Substitutions in a nanobody against a Streptomyces regulator

The surface this nanobody covers spans helices, strands and loops of a winged helix-turn-helix transcriptional regulator from Streptomyces, and mixes charged side chains with nonpolar ones. Every structure and outcome here is a model's prediction, not an experimental result.

Target sequence: MAVLVLGELGRNGTSRFGQLRQALAGVSEKMLTQTLRTLERDGLVSRTVYPEVPPHVEYELTALARRYGNR

Starting binder: QVQLVESGGGSVQAGGSLRLSCVASGDIDDDYVFGWFRQAPGKEREGVAALIKSNGKTYYADSVKGRFTVSLDNAKNTVYLQMNSLKPEDTALYYCAAWNIEYAGSSLDDPKIYWGQGTQVTVSA

Modelled complex:
């Protein structure tokens, strides 16, 4: 799961949750949320909440993850 | 499924205060955002304030910063909007909304956003 999420972010750059879920067929909202939280905790994904109303969230690879990921 | 019921609207003179309440019921988890929106006659619905359930972090439209405060009573699943220093331009129908944060920011027409029926706020000069 984590490798697939990292690969997708590497290919498409900054993405919203819905974009990631659509790209990763068969992944539930709960599974993707848990994977993203793990990747954020491990320093591989950066999660940004934009301070607007309504707020929205974007995900991108960290510098660490980009050194390992490519494509 | 989520249901939202607003209350606390009314009429007040400019400079006055009102407190809106929104009682939420149904399947609400920590990934939910509670928001307040408003719509004046002839205008599009606009965001006023939001609060993330899991961490309590709040966000405000520039036009209400410093005057309005959104808060949550987790025990009652009730969201409040304290509105101070009210101005005539704050006159609108105010809506409570709830949604999962991962869906937020796409469109207010998104069917995954739950809306209340609205409560009227009128501020006279």
């Amino acid at each position: 799961m984590a490798v697939l999420v990292l690969g997708e972010l590497g290919r498409n750059g900054t993405s919203r949750f819905g974009q990631l879920r659509q790209a990763l067929a068969g992944v539930s909202e709960k599974m993707l949320t848990q994977t993203l939280r793990t990747l954020e905790r491990d320093g591989l994904v950066s999660r940004t909440v934009y301070p607007e109303v309504p707020p929205h969230v974007e995900y991108e690879l960290t510098a660490l993850a980009r050194r390992y990921g490519n494509r | 499924q989520v249901q939202l019921v607003e209350s606390g609207g009314g009429s007040v003179q400019a400079g006055g205060s009102l407190r809106l309440s929104c009682v939420a019921s149904g399947d609400i988890d920590d990934d939910y955002v509670f928001g307040w929106f408003r719509q004046a006659p002839g205008k599009e619905r606009e965001g006023v304030a939001a609060l993330i359930k899991s961490n309590g972090k709040t966000y405000y439209a520039d036009s209400v910063k410093g005057r309005f405060t959104v808060s949550l009573d987790n025990a009652k699943n009730t969201v409040y909007l304290q509105m101070n220093s009210l101005k005539p331009e704050d006159t609108a129908l105010y809506y409570c909304a709830a949604w999962n944060i991962e869906y937020a920011g796409s469109s207010l027409d998104d069917p995954k956003i739950y809306w209340g029926q609205g409560t009227q706020v009128t501020v006279s000069a």

Residues are numbered sequentially along each chain, not by an antibody scheme. Substitutions are always in the binder, and each trial is compared with the baseline, the best design so far. The first baseline is the starting binder, which the model cannot place on the target with confidence.

Trial 1. Problem: Does Y59F, in CDR2, reduce the binder's affinity for the target? Solution: No, predicted affinity seems steady. The ring loses its hydroxyl, but neither version docks reliably, so there are no contacts to compare. The baseline stays.

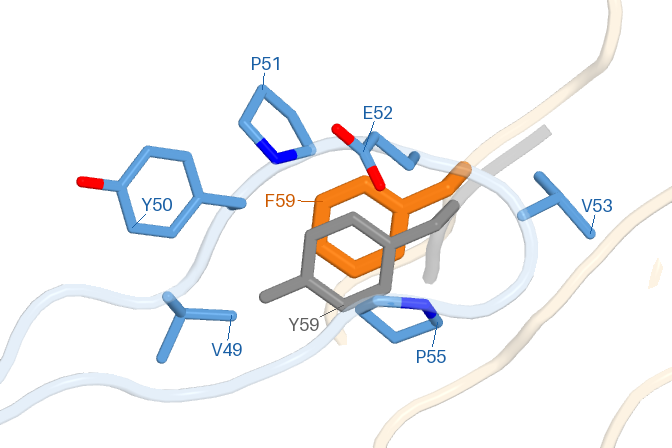
Y59F near target V49, P51 and P55, with the old side chain gray, the new one orange and target residues blue. These views use one predicted model apiece and draw its polar contacts as dashes; only those that persist from model to model count as bonds in the text.

Trial 2. Problem: What is the expected effect of Y103L, in CDR3, on binding? Solution: Essentially none is expected. Trading the aromatic ring for a branched aliphatic side chain leaves the binder's placement uncertain, and the tyrosine is kept.

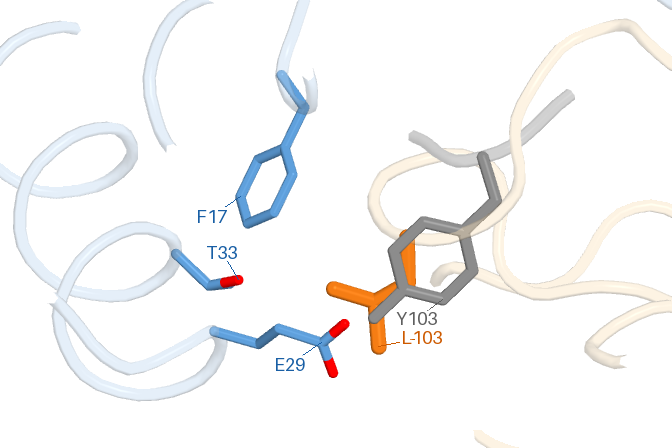
Y103L near target F17, E29 and T33, with the old binder laid onto the new pose.

Trial 3. Problem: Does A104T, in CDR3, impair binding? Solution: No, predicted binding is left much as it was. Threonine adds a hydroxyl and a little bulk, yet no dependable pose emerges, and the baseline is unchanged.

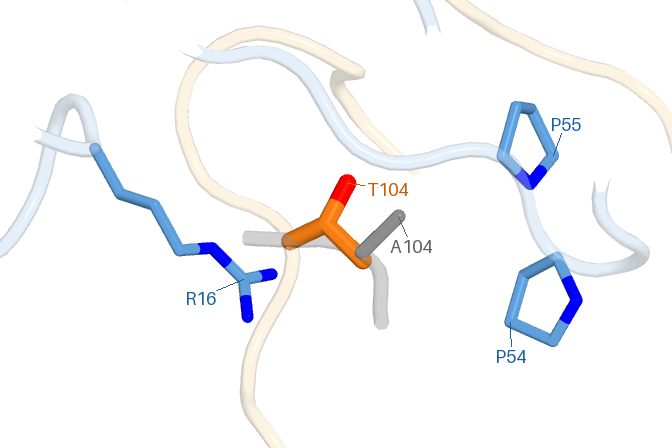
A104T with target R16, P54 and P55.

Trial 4. Problem: Judge the A104I variant: does binding drop? Solution: No, it holds about steady in the prediction. A larger, nonpolar side chain at this CDR3 position does no more than threonine to settle the binder, so alanine remains.

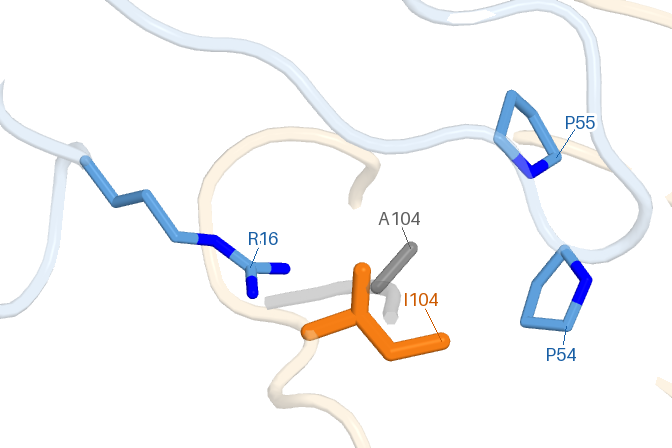
A104I with target R16, P54 and P55.

Trial 5. Problem: What is the predicted consequence for binding of A50K, in CDR2? Solution: Decline. A long, charged side chain may be hard to fit in place of a methyl group, but with both poses uncertain, contacts cannot explain the result. Alanine stays.

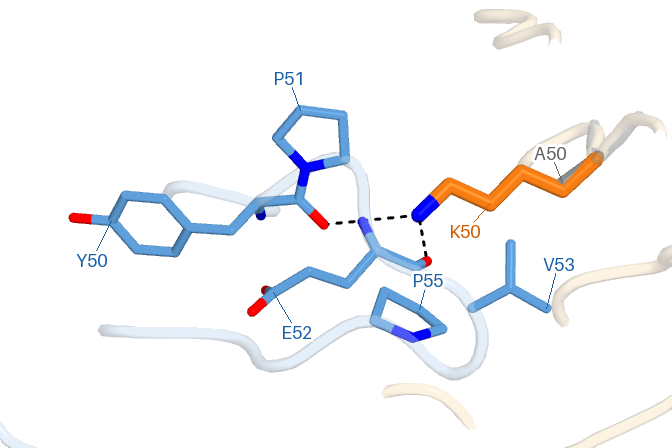
A50K near target P51, E52 and V53, with the old binder laid onto the new pose.

Trial 6. Problem: Do E102D and Y103W, made together in CDR3, reduce affinity? Solution: No, predicted affinity increases, and a confident pose appears. Binder D102 rests against target F17, forms a salt bridge with target R37 and hydrogen-bonds to target Y59. Binder W103 lies against target F17, E29 and K30 and hydrogen-bonds to target T33. The short acid plausibly suits the arginine, while the broad indole can cover both a ring and the hydrocarbon stems of charged residues. This trial cannot divide the credit, and both substitutions enter the baseline.

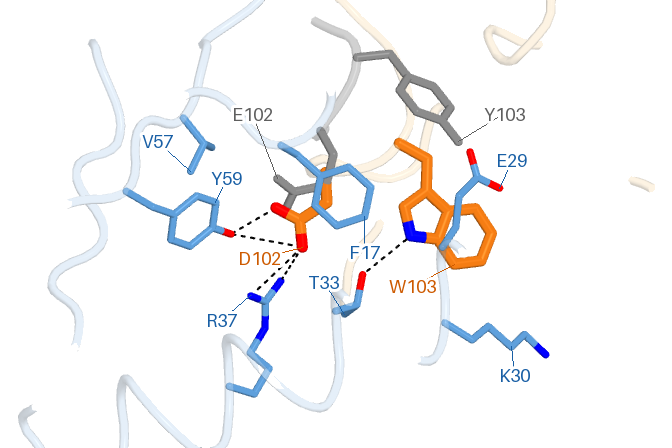
E102D and Y103W with target F17, E29, K30, T33, R37 and Y59.

Trial 7. Problem: How is I113Y, in CDR3, expected to affect binding? Solution: It is expected to enhance binding greatly. The isoleucine has no lasting target contact, and the tyrosine only grazes target P54, so the gain is probably indirect. Binder A50 shifts from target P55 to V53, which binder framework residue F37 now also meets, and binder D102 packs against target Y59. Binder K112 leaves target E29 but also escapes the like charge of target R21. The tyrosine may help the binder seat differently, and it is carried forward.

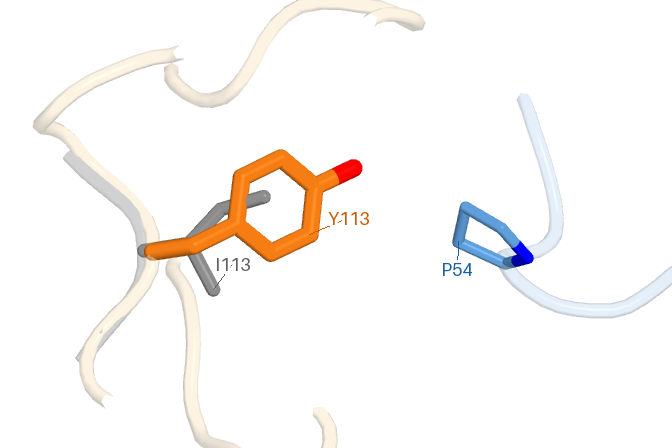
I113Y with target P54.

Trial 8. Problem: Does Y59F, in CDR2, impair binding on this baseline? Solution: No, modelled binding is left intact. Either ring sits against target V49, P51 and P55, a nonpolar patch that seems to have no need of the hydroxyl. The baseline keeps tyrosine.

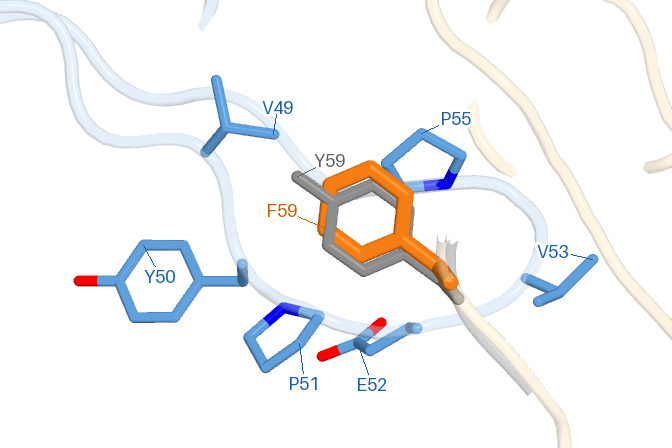
Y59F with target V49, P51 and P55.

Trial 9. Problem: Judge W103Y, in CDR3: does binding drop? Solution: Yes, predicted binding drops. Tyrosine keeps the contacts with target F17 and E29 and the hydrogen bond to target T33, but misses target K30, and binder D102 stops packing against target Y59. Binder I101 gains target V49 and binder D102 gains a salt bridge to target R47, apparently without making up the loss. The larger ring seems to matter, which supports a role for tryptophan in trial 6. W103 stays.

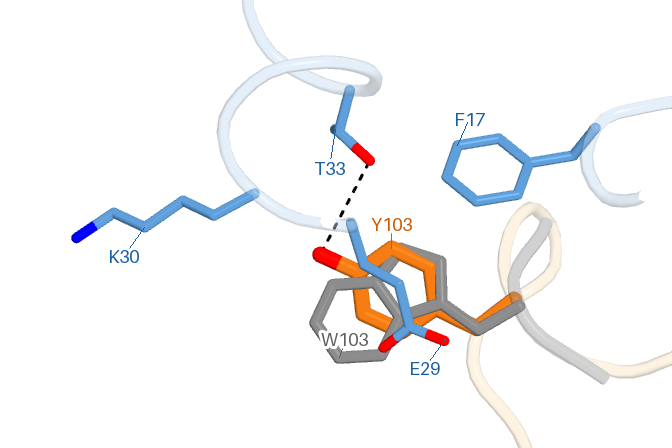
W103Y with target F17, E29, K30 and T33.

Trial 10. Problem: What do D102N and S106K, both in CDR3, do to predicted binding? Solution: Decline. Neutral N102 still touches target F17 and hydrogen-bonds to target Y59, but loses its packing against that tyrosine and the salt bridge to target R37. Where binder S106 only brushes target R16, lysine presses against it, bringing two positive charges together. Either change could be responsible, and neither is kept.

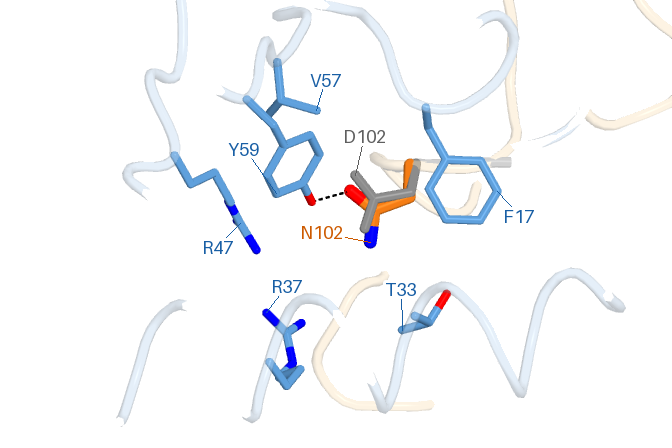
D102N with target F17, R37 and Y59.

Trial 11. Problem: Does Y59T, in CDR2, reduce affinity? Solution: No, computed affinity seems steady. Threonine gives up target V49 and P55, but still touches target P51 and adds a hydrogen bond to its backbone. That bond may offset the lost packing, or the packing may count for little. The baseline stands.

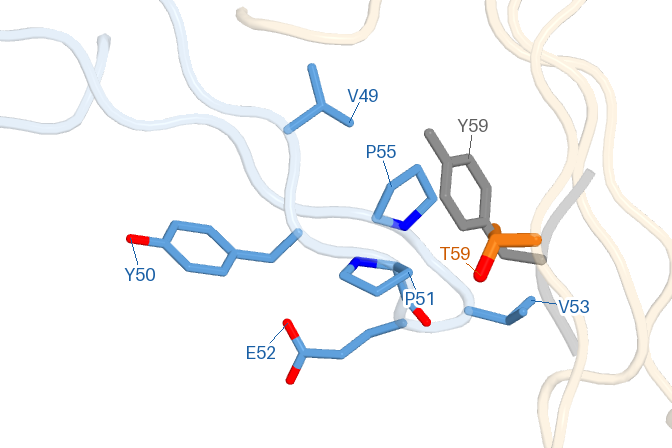
Y59T with target V49, P51 and P55.

Trial 12. Problem: What effect on binding is expected from N100H, in CDR3? Solution: It is expected to enhance binding. Asparagine makes no consistent target contact, whereas the histidine ring reaches target T33. Binder D102 also gains a hydrogen bond to that threonine, while losing its packing against target Y59. Enclosing target T33 more fully is a plausible source of the gain, and H100 joins the baseline.

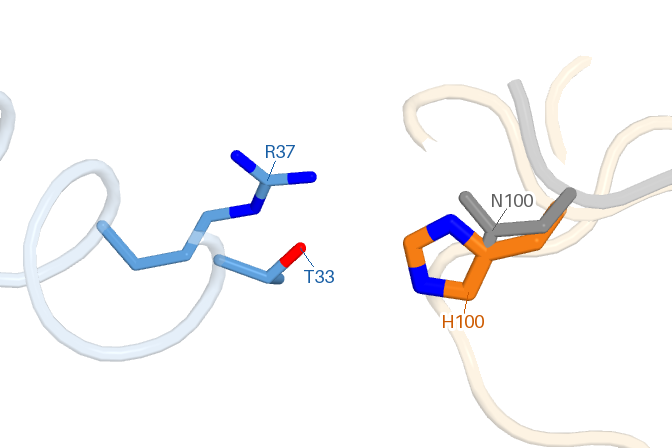
N100H with target T33 and R37.

Trial 13. Problem: Does W103N, in CDR3, impair binding? Solution: Yes, predicted binding is severely impaired. The small amide scarcely reaches target F17 and loses target E29, K30 and T33. Farther off, binder F37 and A50 release target V53, and binder K112 again approaches the like charge of target R21. This suggests that the indole steadies the wider interface, and it is retained.

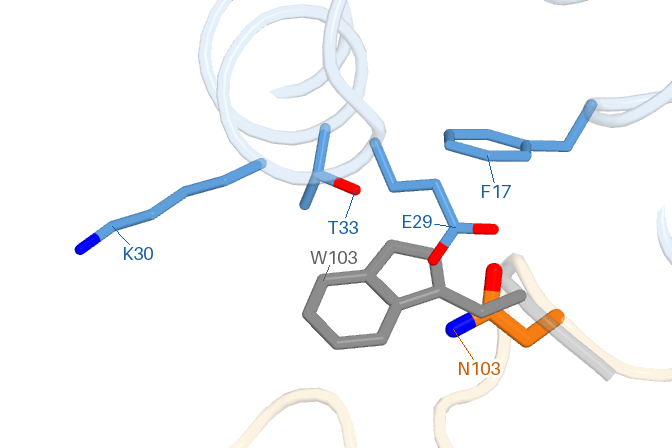
W103N with target F17, E29, K30 and T33.

Trial 14. Problem: Judge V33I in CDR1 together with Y59G in CDR2: does binding drop? Solution: Yes, it drops sharply in the model. Binder I33 reaches target P55, where valine has no stable contact, but G59 only skims target P51 and V53 in place of the ring's packing on V49, P51 and P55. Binder F37 and A50 lose target V53, and binder L108 loses target P54. Glycine may leave a gap or loosen CDR2, or isoleucine may displace the target's loop; the trial cannot tell these apart. Both are discarded.

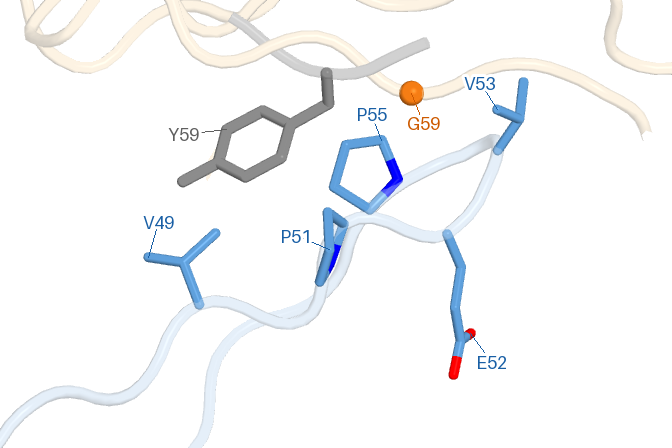
Y59G with target V49, P51, V53 and P55.

Trial 15. Problem: Briefly, what is the predicted consequence for binding of I101R, in CDR3? Solution: Steep decline. Isoleucine nestles against target V57, whereas arginine loses that contact and brings positive charge near target R37 and R47. Binder H100 and D102 lose their hold on target T33, and binder A50 leaves target V53. A new hydrogen bond from binder S106 to target R16 seems poor compensation for the likely repulsion and lost packing. I101 stays.

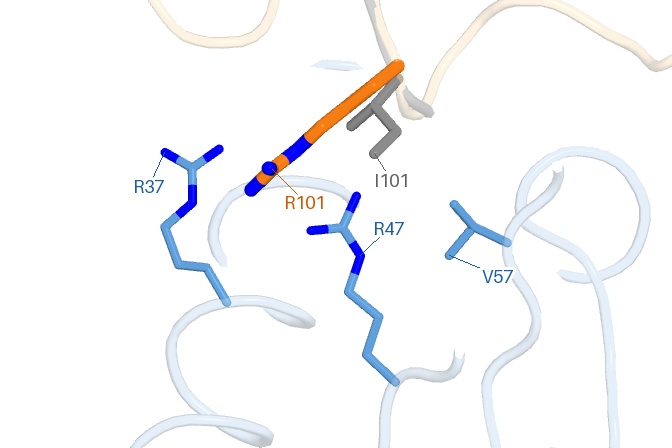
I101R with target R37, R47 and V57.

Trial 16. Problem: Does Y59L, in CDR2, reduce affinity? Solution: No, predicted affinity seems steady. Leucine loses target V49 but keeps target P51 and P55. As with threonine, an aromatic ring appears unnecessary here. The baseline is unchanged.

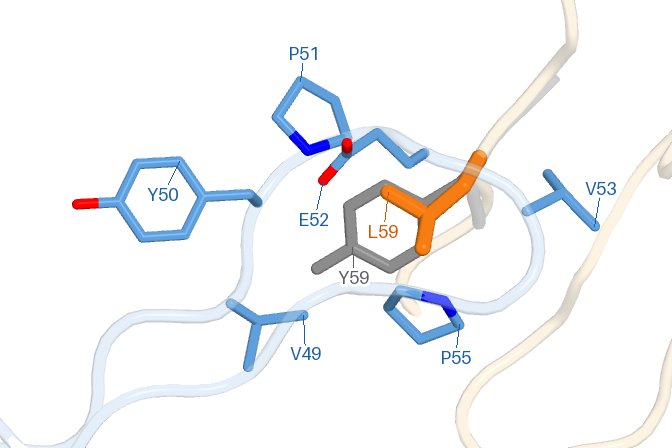
Y59L with target V49, P51 and P55.

The best design overall is the baseline from trial 12, carrying N100H, E102D, Y103W and I113Y. It has a confidently modelled interface and is predicted to bind far better than the starting binder.

Final binder: QVQLVESGGGSVQAGGSLRLSCVASGDIDDDYVFGWFRQAPGKEREGVAALIKSNGKTYYADSVKGRFTVSLDNAKNTVYLQMNSLKPEDTALYYCAAWHIDWAGSSLDDPKYYWGQGTQVTVSA

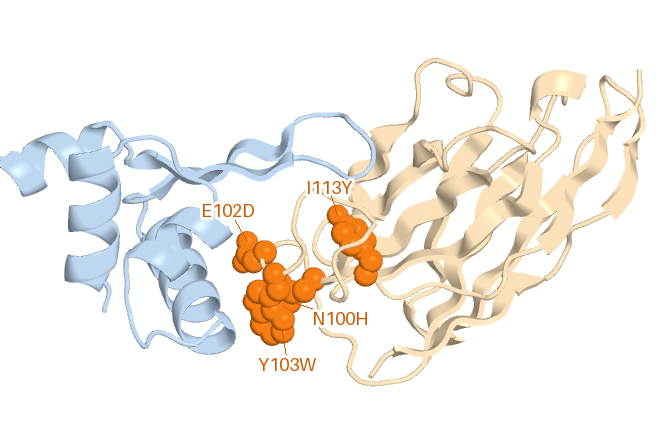
The whole final complex, with the target pale blue, the binder pale orange and side chains that differ from the start as orange spheres.

On this target, the predictions favor a CDR3 that grips the helical surface. They favor a large aromatic at binder 103, with tryptophan ahead of tyrosine and far ahead of asparagine, to cover target F17, E29 and K30 and hydrogen-bond to T33. Histidine at binder 100 also meets target T33, and nonpolar isoleucine at binder 101 suits target V57. Aspartate at binder 102 pairs with target R37, though it is never tested alone. Binder D31 and K112, both unvaried, add salt bridges to target R37 and E29 respectively.

The predictions also favor nonpolar cover for the target's proline-rich loop, with binder F37 and A50 on V53, and binder F37, W99 and L108 on P54. Tyrosine at binder 113 helps greatly despite little direct contact. Binder 59 is tolerant, accepting tyrosine, phenylalanine, leucine or threonine. The things to avoid are a smaller side chain at binder 103, lysine at binder 50 and positive charge at binder 101, beside the target's arginines. Lysine at binder 106 and glycine at binder 59 are suspect too, although each is seen only alongside another substitution.